The target is the UPF0102 protein XPR_3720 from Xanthomonas arboricola pv. pruni.

Target sequence: MPAARQQRGAAVEAAARALLEQAGLRLVVGNANYRGGELDLVMRDGQALVFVEVRYRRDNRFGGGAASVDARKRRKLVLAAQLFLAHHPALATLPCRFDVVEASGEPPVLNWIRDAFRADDC

Starting nanobody, numbered sequentially along the chain: QVQLQESGGGLVQPGGSLRLSCAASGDFSRILLMGWYRQSPGKQRELVATILSSGIPLHVYSVKGRFTISRENAKNAWYLQMNSLKPEDTGVYYCHAKTRGLYNSWGQGTQVTVSS

Backbone model:
Amino acid sequence: MPAARQQRGAAVEAAARALLEQAGLRLVVGNANYRGGELDLVMRDGQALVFVEVRYRRDNRFGGGAASVDARKRRKLVLAAQLFLAHHPALATLPCRFDVVEASGEPPVLNWIRDAFRADDC
Amino acid sequence: QVQLQESGGGLVQPGGSLRLSCAASGDFSRILLMGWYRQSPGKQRELVATILSSGIPLHVYSVKGRFTISRENAKNAWYLQMNSLKPEDTGVYYCHAKTRGLYNSWGQGTQVTVSS
């Protein structure tokens, strides 16, 4: 059943991307991998660069931003974002933020948390 | 916090040279990357050159071969050497730093004017 789990993760990410694109954001890159961290979606919201963490929650109520991503995960996301910017200097002057999309159920129900945490909150 | 101050701008004839300097104060170790941008009248601020913490430089096409970005870690500074200046290089030049907290710092700008 590994293929079914992988397909559910991909379906949740695709649904999150579709939600964000319908809201007017544009994809920069998906699944950017770095040692020590991965960025699920990197999006452009007008003049802002948005790093999006997509999470599946089985039995928790949707929480406020930082409560859904623990401090260790937040530090890994910040490191990955720093590495992304170092490799994409043309985007480096854009204001940056971190968003979280929480998903649950089948089909997934999505909760988009804008500006869920800041890089210096870690 | 990182605070930036430019110097070295001025009036120069076409074909001339200028060297811009950016001095950083505060915690220089928090700088992820640093660069130079310019804004011509009626245009948006555009990238000229950037240098990564690794020391790898990037110059945009329009200045490649004429401008060189460099840094001097001992002085918490970076530079833009501008050679073979053209009238289209006229504008306000800003130094920029991106911190590890993902915040931008900008200088106040220094005027470069290239005219006969």
């Amino acid at each position: 059943m590994p293929a079914a789990r992988q397909q559910r993760g991909a379906a949740v990410e695709a649904a999150a991307r579709a939600l964000l694109e319908q809201a007017g954001l544009r994809l920069v890159v998906g699944n950017a991998n770095y040692r020590g961290g991965e960025l699920d979606l990197v999006m452009r919201d007008g003049q802002a660069l948005v790093f999006v963490e997509v999470r599946y929650r089985r039995d928790n109520r949707f929480g406020g931003g930082a409560a859904s991503v623990d401090a260790r995960k937040r530090r890994k996301l910040v490191l990955a974002a720093q590495l992304f910017l170092a490799h994409h200097p043309a985007l480096a002057t854009l204001p940056c933020r971190f968003d979280v999309v929480e998903a649950s159920g089948e089909p997934p129900v999505l909760n988009w948390i804008r500006d869920a945490f800041r890089a210096d909150d870690c | 916090q990182v605070q930036l101050q430019e110097s070295g701008g001025g009036l120069v004839q076409p074909g001339g040279s200028l060297r811009l300097s950016c001095a950083a104060s505060g915690d220089f170790s928090r700088i992820l990357l640093m660069g130079w941008y310019r804004q011509s009248p009626g245009k948006q601020r555009e990238l000229v050159a950037t240098i990564l913490s690794s020391g790898i430089p990037l110059h945009v096409y329009s200045v490649k071969g004429r401008f060189t970005i460099s840094r001097e870690n001992a002085k918490n500074a970076w530079y833009l050497q501008m050679n073979s200046l053209k009238p289209e290089d006229t504008g306000v030049y800003y130094c920029h730093a991106k911190t590890r907290g993902l915040y931008n710092s900008w200088g106040q700008g220094t005027q470069v004017t290239v005219s006969s």

All structures and binding outcomes here were predicted by a model, and none was measured in an assay.

## Mutant 1: R100N/G101K

The predicted effect of R100N/G101K on binding was a large reduction from the starting design, the first reference. In the binder's CDR3, the R100 backbone had hydrogen-bonded to target Q82, while G101 only grazed target A119. The mutant had no reliable pose, and neither mutation could be blamed individually.

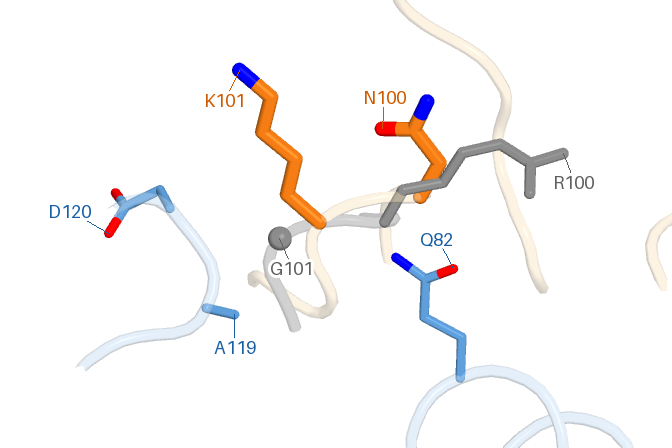
R100N/G101K laid onto the reference pose near target Q82, A119 and D120, with old side chains gray, new ones orange and target residues blue. In every panel, a dashed line is a polar contact in that particular model; the text counts only contacts that most of the models share.

## Mutant 2: L32P

With L32P in CDR1, predicted affinity held. Proline lay against target Q82 as leucine had. Elsewhere, binder K98 gained contact with target L85, while binder L33 and L102 lost some packing. The reference was kept.

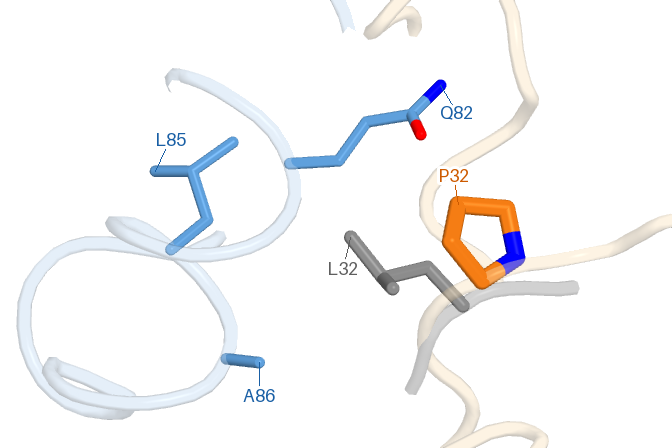
L32P with target Q82, L85 and A86.

## Mutant 3: G101E

G101E seemed to help binding in the model. Where glycine had scarcely reached the target, glutamate rested against its D120, although binder T50 and L102 lost some contacts. Two neighboring acids would not normally attract, so the contacts left the gain unexplained. This mutant became the reference.

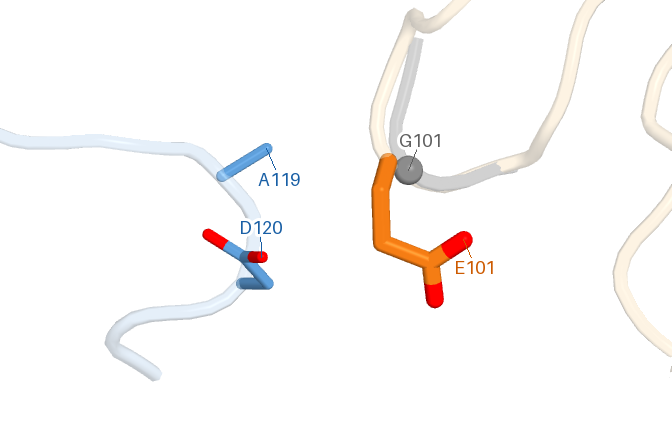
G101E with target A119 and D120.

## Mutant 4: E101R

Predicted target engagement fell far below the reference with E101R. Glutamate had touched target D120, but arginine gave no dependable pose, despite its complementary charge. Together with the earlier lysine mutant, this suggested that a long, positive side chain suited position 101 poorly.

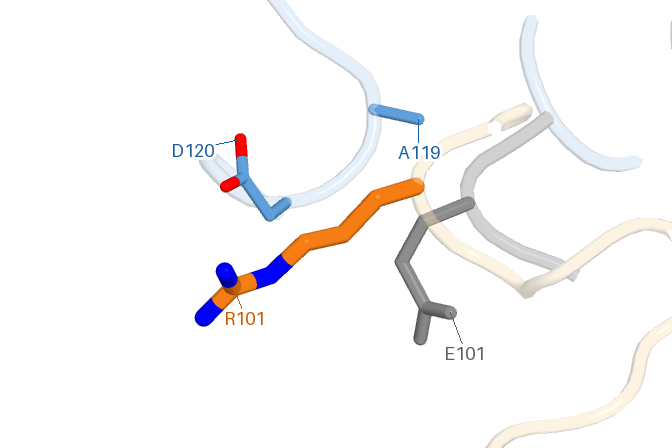
E101R with target A119 and D120.

## Mutant 5: N104M

Under N104M, computed affinity moved sharply downward. This CDR3 asparagine had nestled against target loop residue T93 and hydrogen-bonded to its backbone. Methionine lacks the amide for that bond, which may be why the model could not place the mutant with confidence.

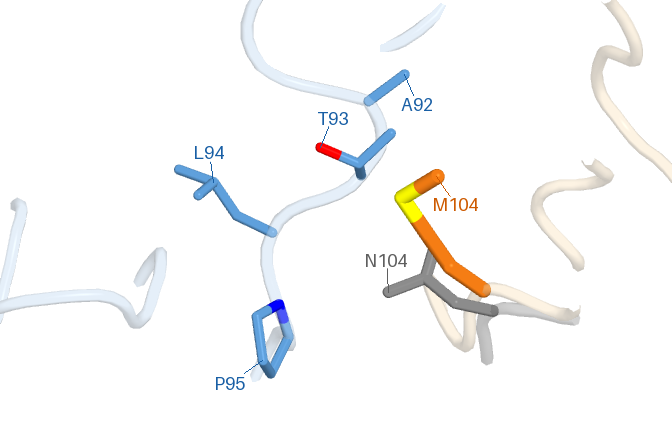
N104M laid onto the reference pose near target A92, T93, L94 and P95.

## Mutant 6: L58H

The model indicated that L58H greatly strengthened the interface. Both residues at this CDR2 position contacted target P89, and binder L102 regained its contact with target Q82. A flat histidine ring may fit against proline better than a branched leucine does. The reference now carried G101E/L58H.

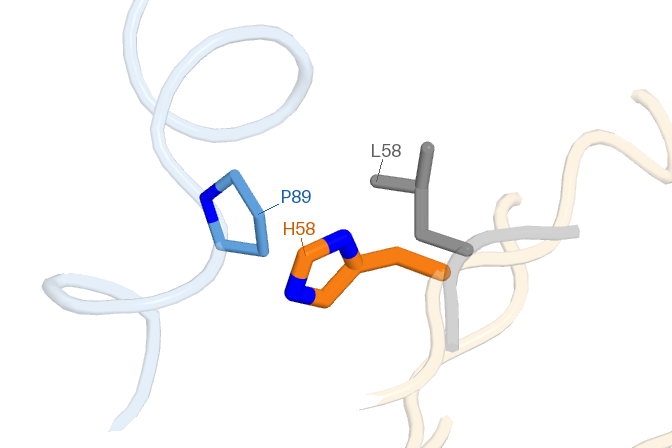
L58H with target P89.

## Mutant 7: L32I

The effect of L32I on predicted binding was a reduction. Isoleucine kept leucine's contact with target Q82, and binder K98 picked up target L85. These contacts did not account for the decline, particularly as proline had been tolerated here.

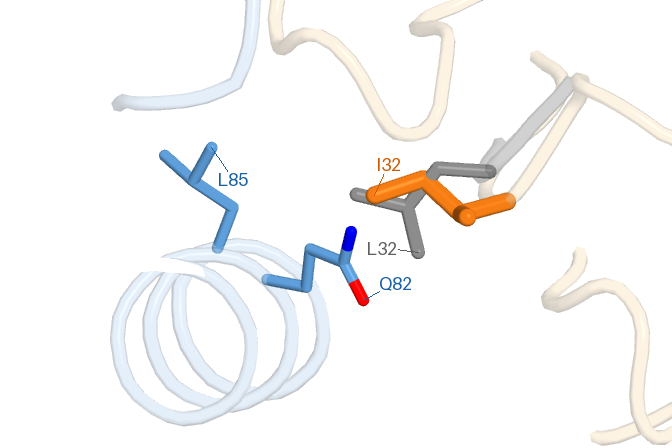
L32I with target Q82 and L85.

## Mutant 8: L102I/Y103D

When L102I/Y103D went into CDR3, predicted affinity fell steeply and no trustworthy pose remained. Binder L102 had packed against target Q82, C96 and F98, and binder Y103 against target D120. Isoleucine's different branching might have spoiled the fit, or aspartate might have repelled D120; the double mutant could not separate these possibilities.

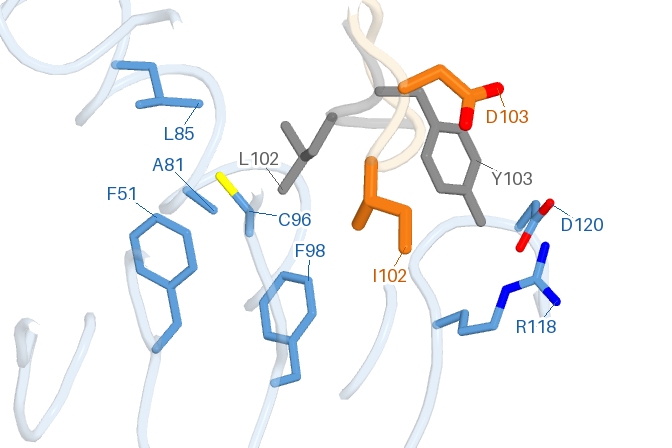
L102I/Y103D laid onto the reference pose near target L85, C96, F98, R118 and D120.

## Mutant 9: H96Y

In the model, H96Y appeared to hurt binding badly. Tyrosine preserved this CDR3 position's contact with target T93 and added a hydrogen bond to the target A92 backbone, but binder L102 lost target Q82. The larger ring may have shifted the loop enough to outweigh the new bond.

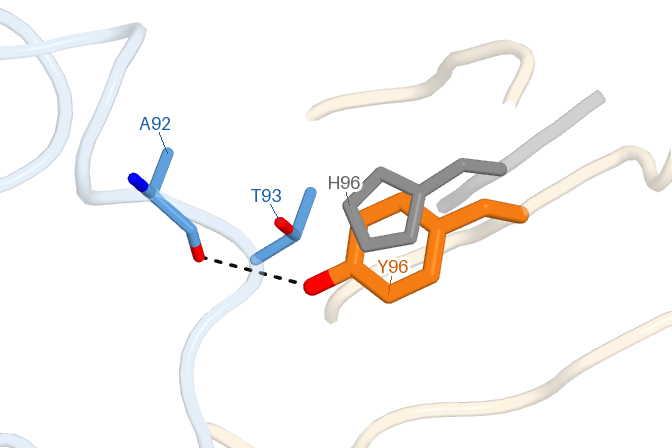
H96Y with target A92 and T93.

## Mutant 10: L102P

With L102P, modelled engagement was greatly reduced and the pose became uncertain. Leucine had reached the target's strand residues C96 and F98. Proline is shorter and constrains the backbone, so it probably could not fill the same hydrophobic space.

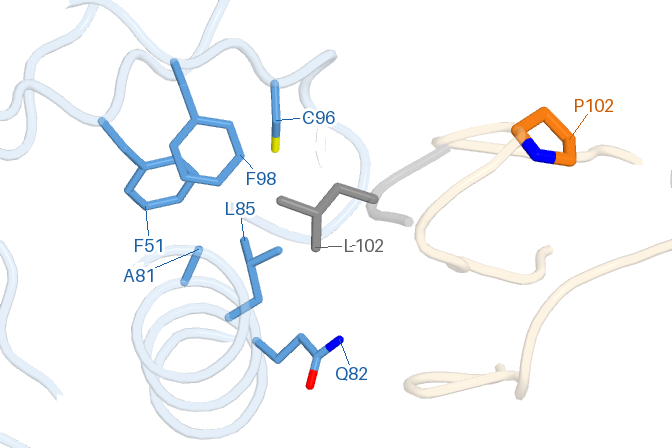
L102P laid onto the reference pose near target Q82, L85, C96 and F98.

## Mutant 11: Y103S

Y103S sent expected affinity far downward. Tyrosine had leaned on target D120, whereas serine made no lasting contact, presumably because its hydroxyl sat too close to the backbone to reach. Binder framework residue L47 gained contact with target P89, without making up the loss.

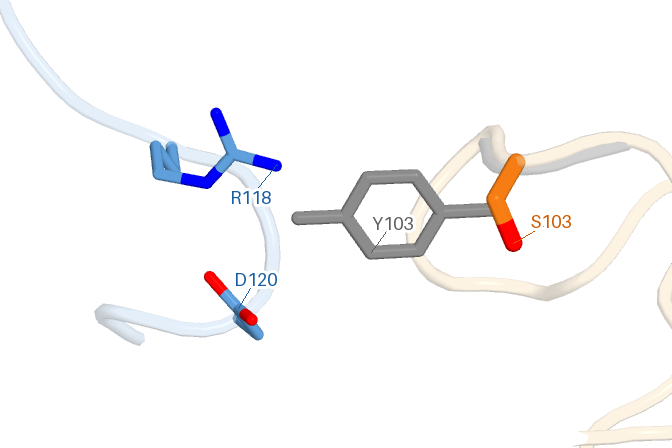
Y103S with target R118 and D120.

## Mutant 12: L52I

According to the model, L52I weakened the interface. Both isomers touched target A86 from CDR2, and binder L33 gained contact with target L85. The contacts offered no clear cause, though branching nearer the backbone may have fitted less well against the target helix.

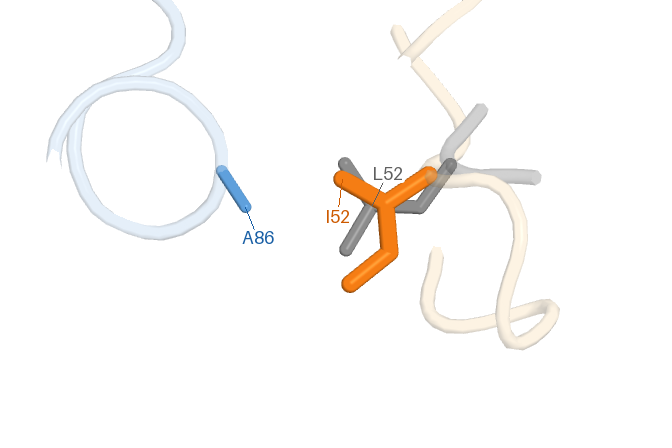
L52I with target A86.

## Mutant 13: L33I/L102F

Judged against the reference, L33I/L102F brought a predicted improvement. In CDR1, I33 kept leucine's contact with target A92 and added L85. In CDR3, F102 retained target Q82, C96 and F98 and also reached V78, A81, L85 and A119. Binder L47 touched target P89 as well.

The phenyl ring plausibly filled a largely hydrophobic pocket between the target's helices and strands, but this mutant alone could not divide the credit. Both mutations joined the reference.

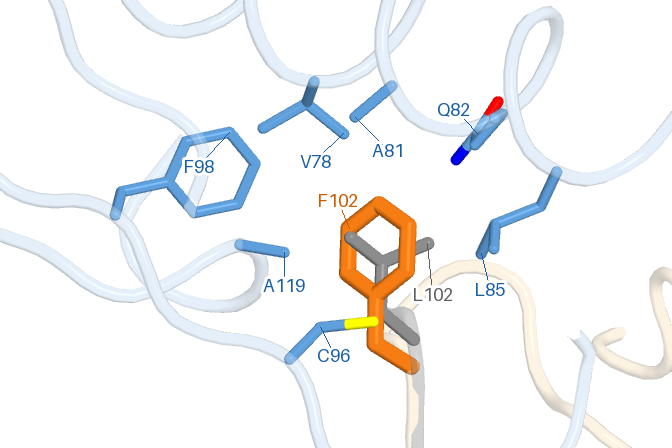
L102F with target V78, A81, Q82, L85, C96, F98 and A119.

## Mutant 14: F102I

Once F102I was introduced, predicted affinity dropped a long way. Isoleucine still touched target L85, C96 and F98, but lost V78, A81, Q82 and A119, while binder I33 lost target A92. Hydrophobicity alone was apparently insufficient without the ring's breadth.

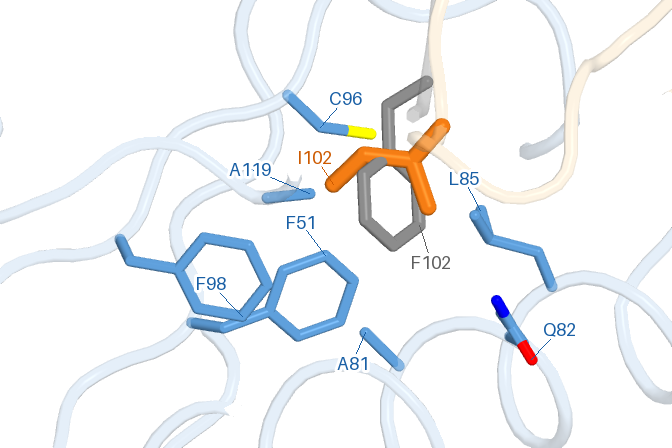
F102I with target A81, Q82, L85, C96, F98 and A119.

## Mutant 15: Y103L

Y103L looked very harmful to modelled binding. In this reference, tyrosine hydrogen-bonded to target R118 and D120 and packed against the latter. Leucine held no consistent contact. Along with the serine result, this suggested that the charged patch called for both reach and a polar tip.

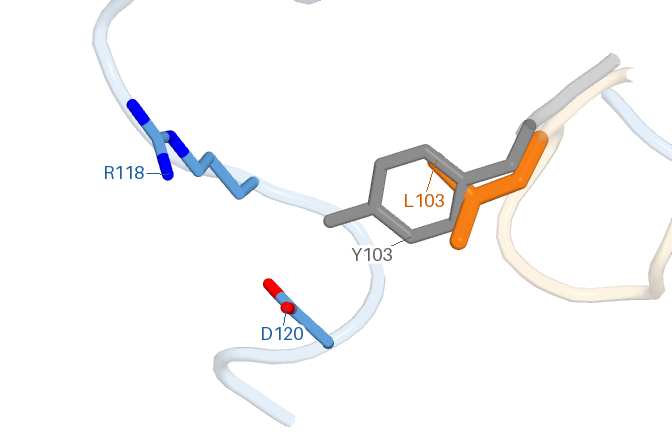
Y103L with target R118 and D120.

## Mutant 16: F102S

Computed engagement with F102S was far lower than with the reference, and no convincing pose emerged. A small, polar serine would be expected to leave empty the pocket that phenylalanine had occupied between target L85, C96 and F98.

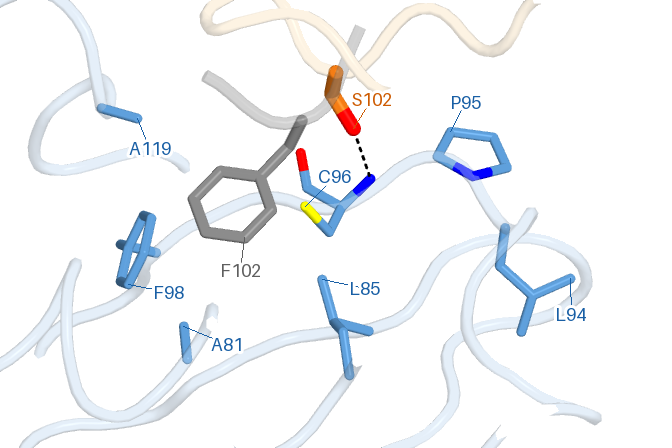
F102S with target A81, L85, C96, F98 and A119.

## Mutant 17: L32F

Under L32F, predicted affinity barely moved. Phenylalanine kept the contact with target Q82 and extended to target L85, which binder K98 also touched. The extra packing brought no evident benefit, so the reference retained leucine.

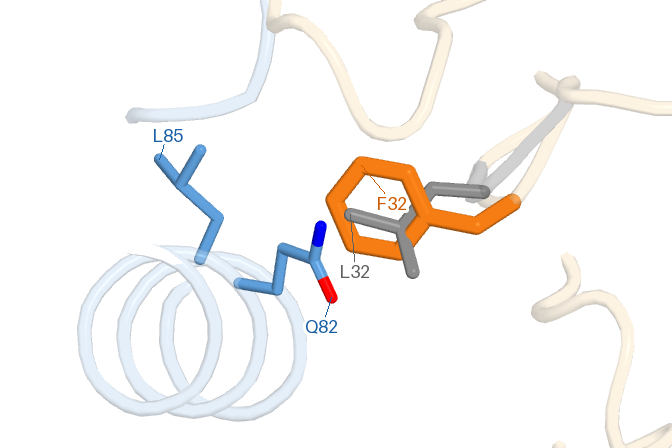
L32F with target Q82 and L85.

## Mutant 18: R100K/Y103V

The model suggested that R100K/Y103V weakened the interface. K100 preserved the backbone hydrogen bond to target Q82, which does not depend on an arginine side chain, and also packed against that residue. V103 lost tyrosine's bonds to target R118 and D120 and made no stable contact. The earlier substitutions at 103 made valine the likelier cause, though neither mutation was tested alone.

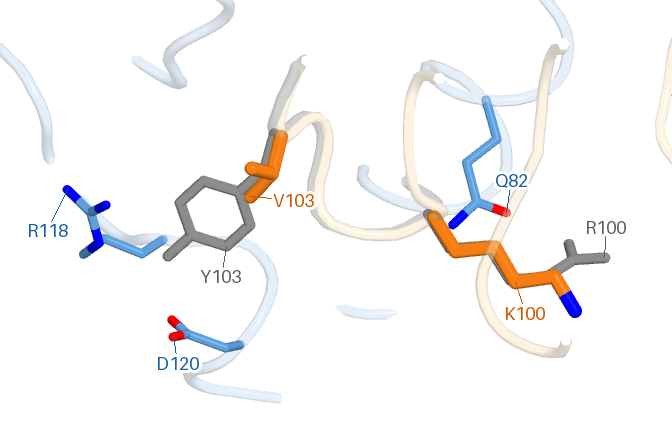
R100K/Y103V with target Q82, R118 and D120.

## Mutant 19: F102M

The predicted effect of F102M was a large loss of binding relative to the reference. Methionine reached target A81, Q82, L85 and C96 but missed V78, F98 and A119. Its slender, flexible chain apparently could not span the pocket as the ring had.

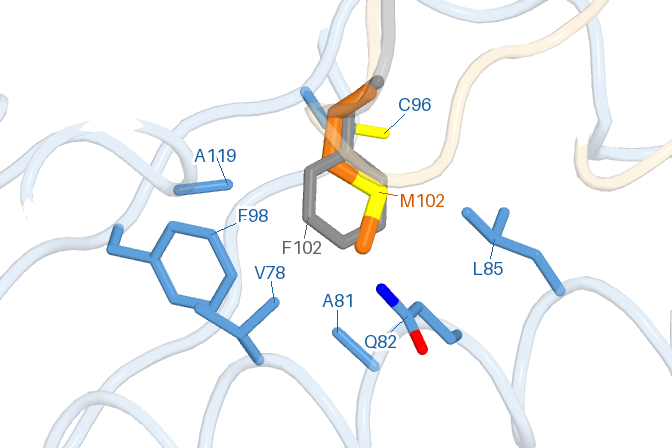
F102M with target V78, A81, Q82, L85, C96, F98 and A119.

## The final design

The best design was mutant 13, carrying L33I/L58H/G101E/L102F. Its interface was modelled with confidence, and its predicted binding was far better than that of the starting nanobody.

Final sequence: QVQLQESGGGLVQPGGSLRLSCAASGDFSRILIMGWYRQSPGKQRELVATILSSGIPHHVYSVKGRFTISRENAKNAWYLQMNSLKPEDTGVYYCHAKTREFYNSWGQGTQVTVSS

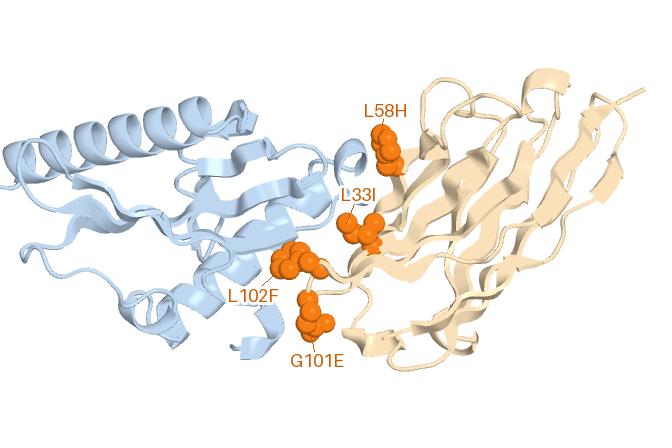
The whole final complex, with the target pale blue, the binder pale orange and side chains that differ from the start as orange spheres.

## What the target wants from a binder

The predictions favored an interface centered on CDR3. At binder position 102, they favored a broad hydrophobic ring in the pocket lined by target V78, A81, Q82, L85, C96, F98 and A119. At 103, they favored tyrosine, long and polar enough to bond with target R118 and D120. Glutamate was preferred at 101, for reasons the contacts did not reveal.

Along target A92 to L94, binder K98 and N104 supplied hydrogen bonds to the backbone, while H96 and the framework's Y37 and W106 packed around target T93. Of these, only N104 and H96 were mutated, and both originals were preferred. In CDR2, the predictions favored histidine at 58 against target P89 and leucine at 52 against target A86. In CDR1, position 32 accepted leucine, proline or phenylalanine, and the separate contribution of I33 remained unknown.

The predictions argued against small or slender side chains at 102, short or aliphatic ones at 103, arginine at 101, methionine at 104, tyrosine at 96, and isoleucine at 32 or 52.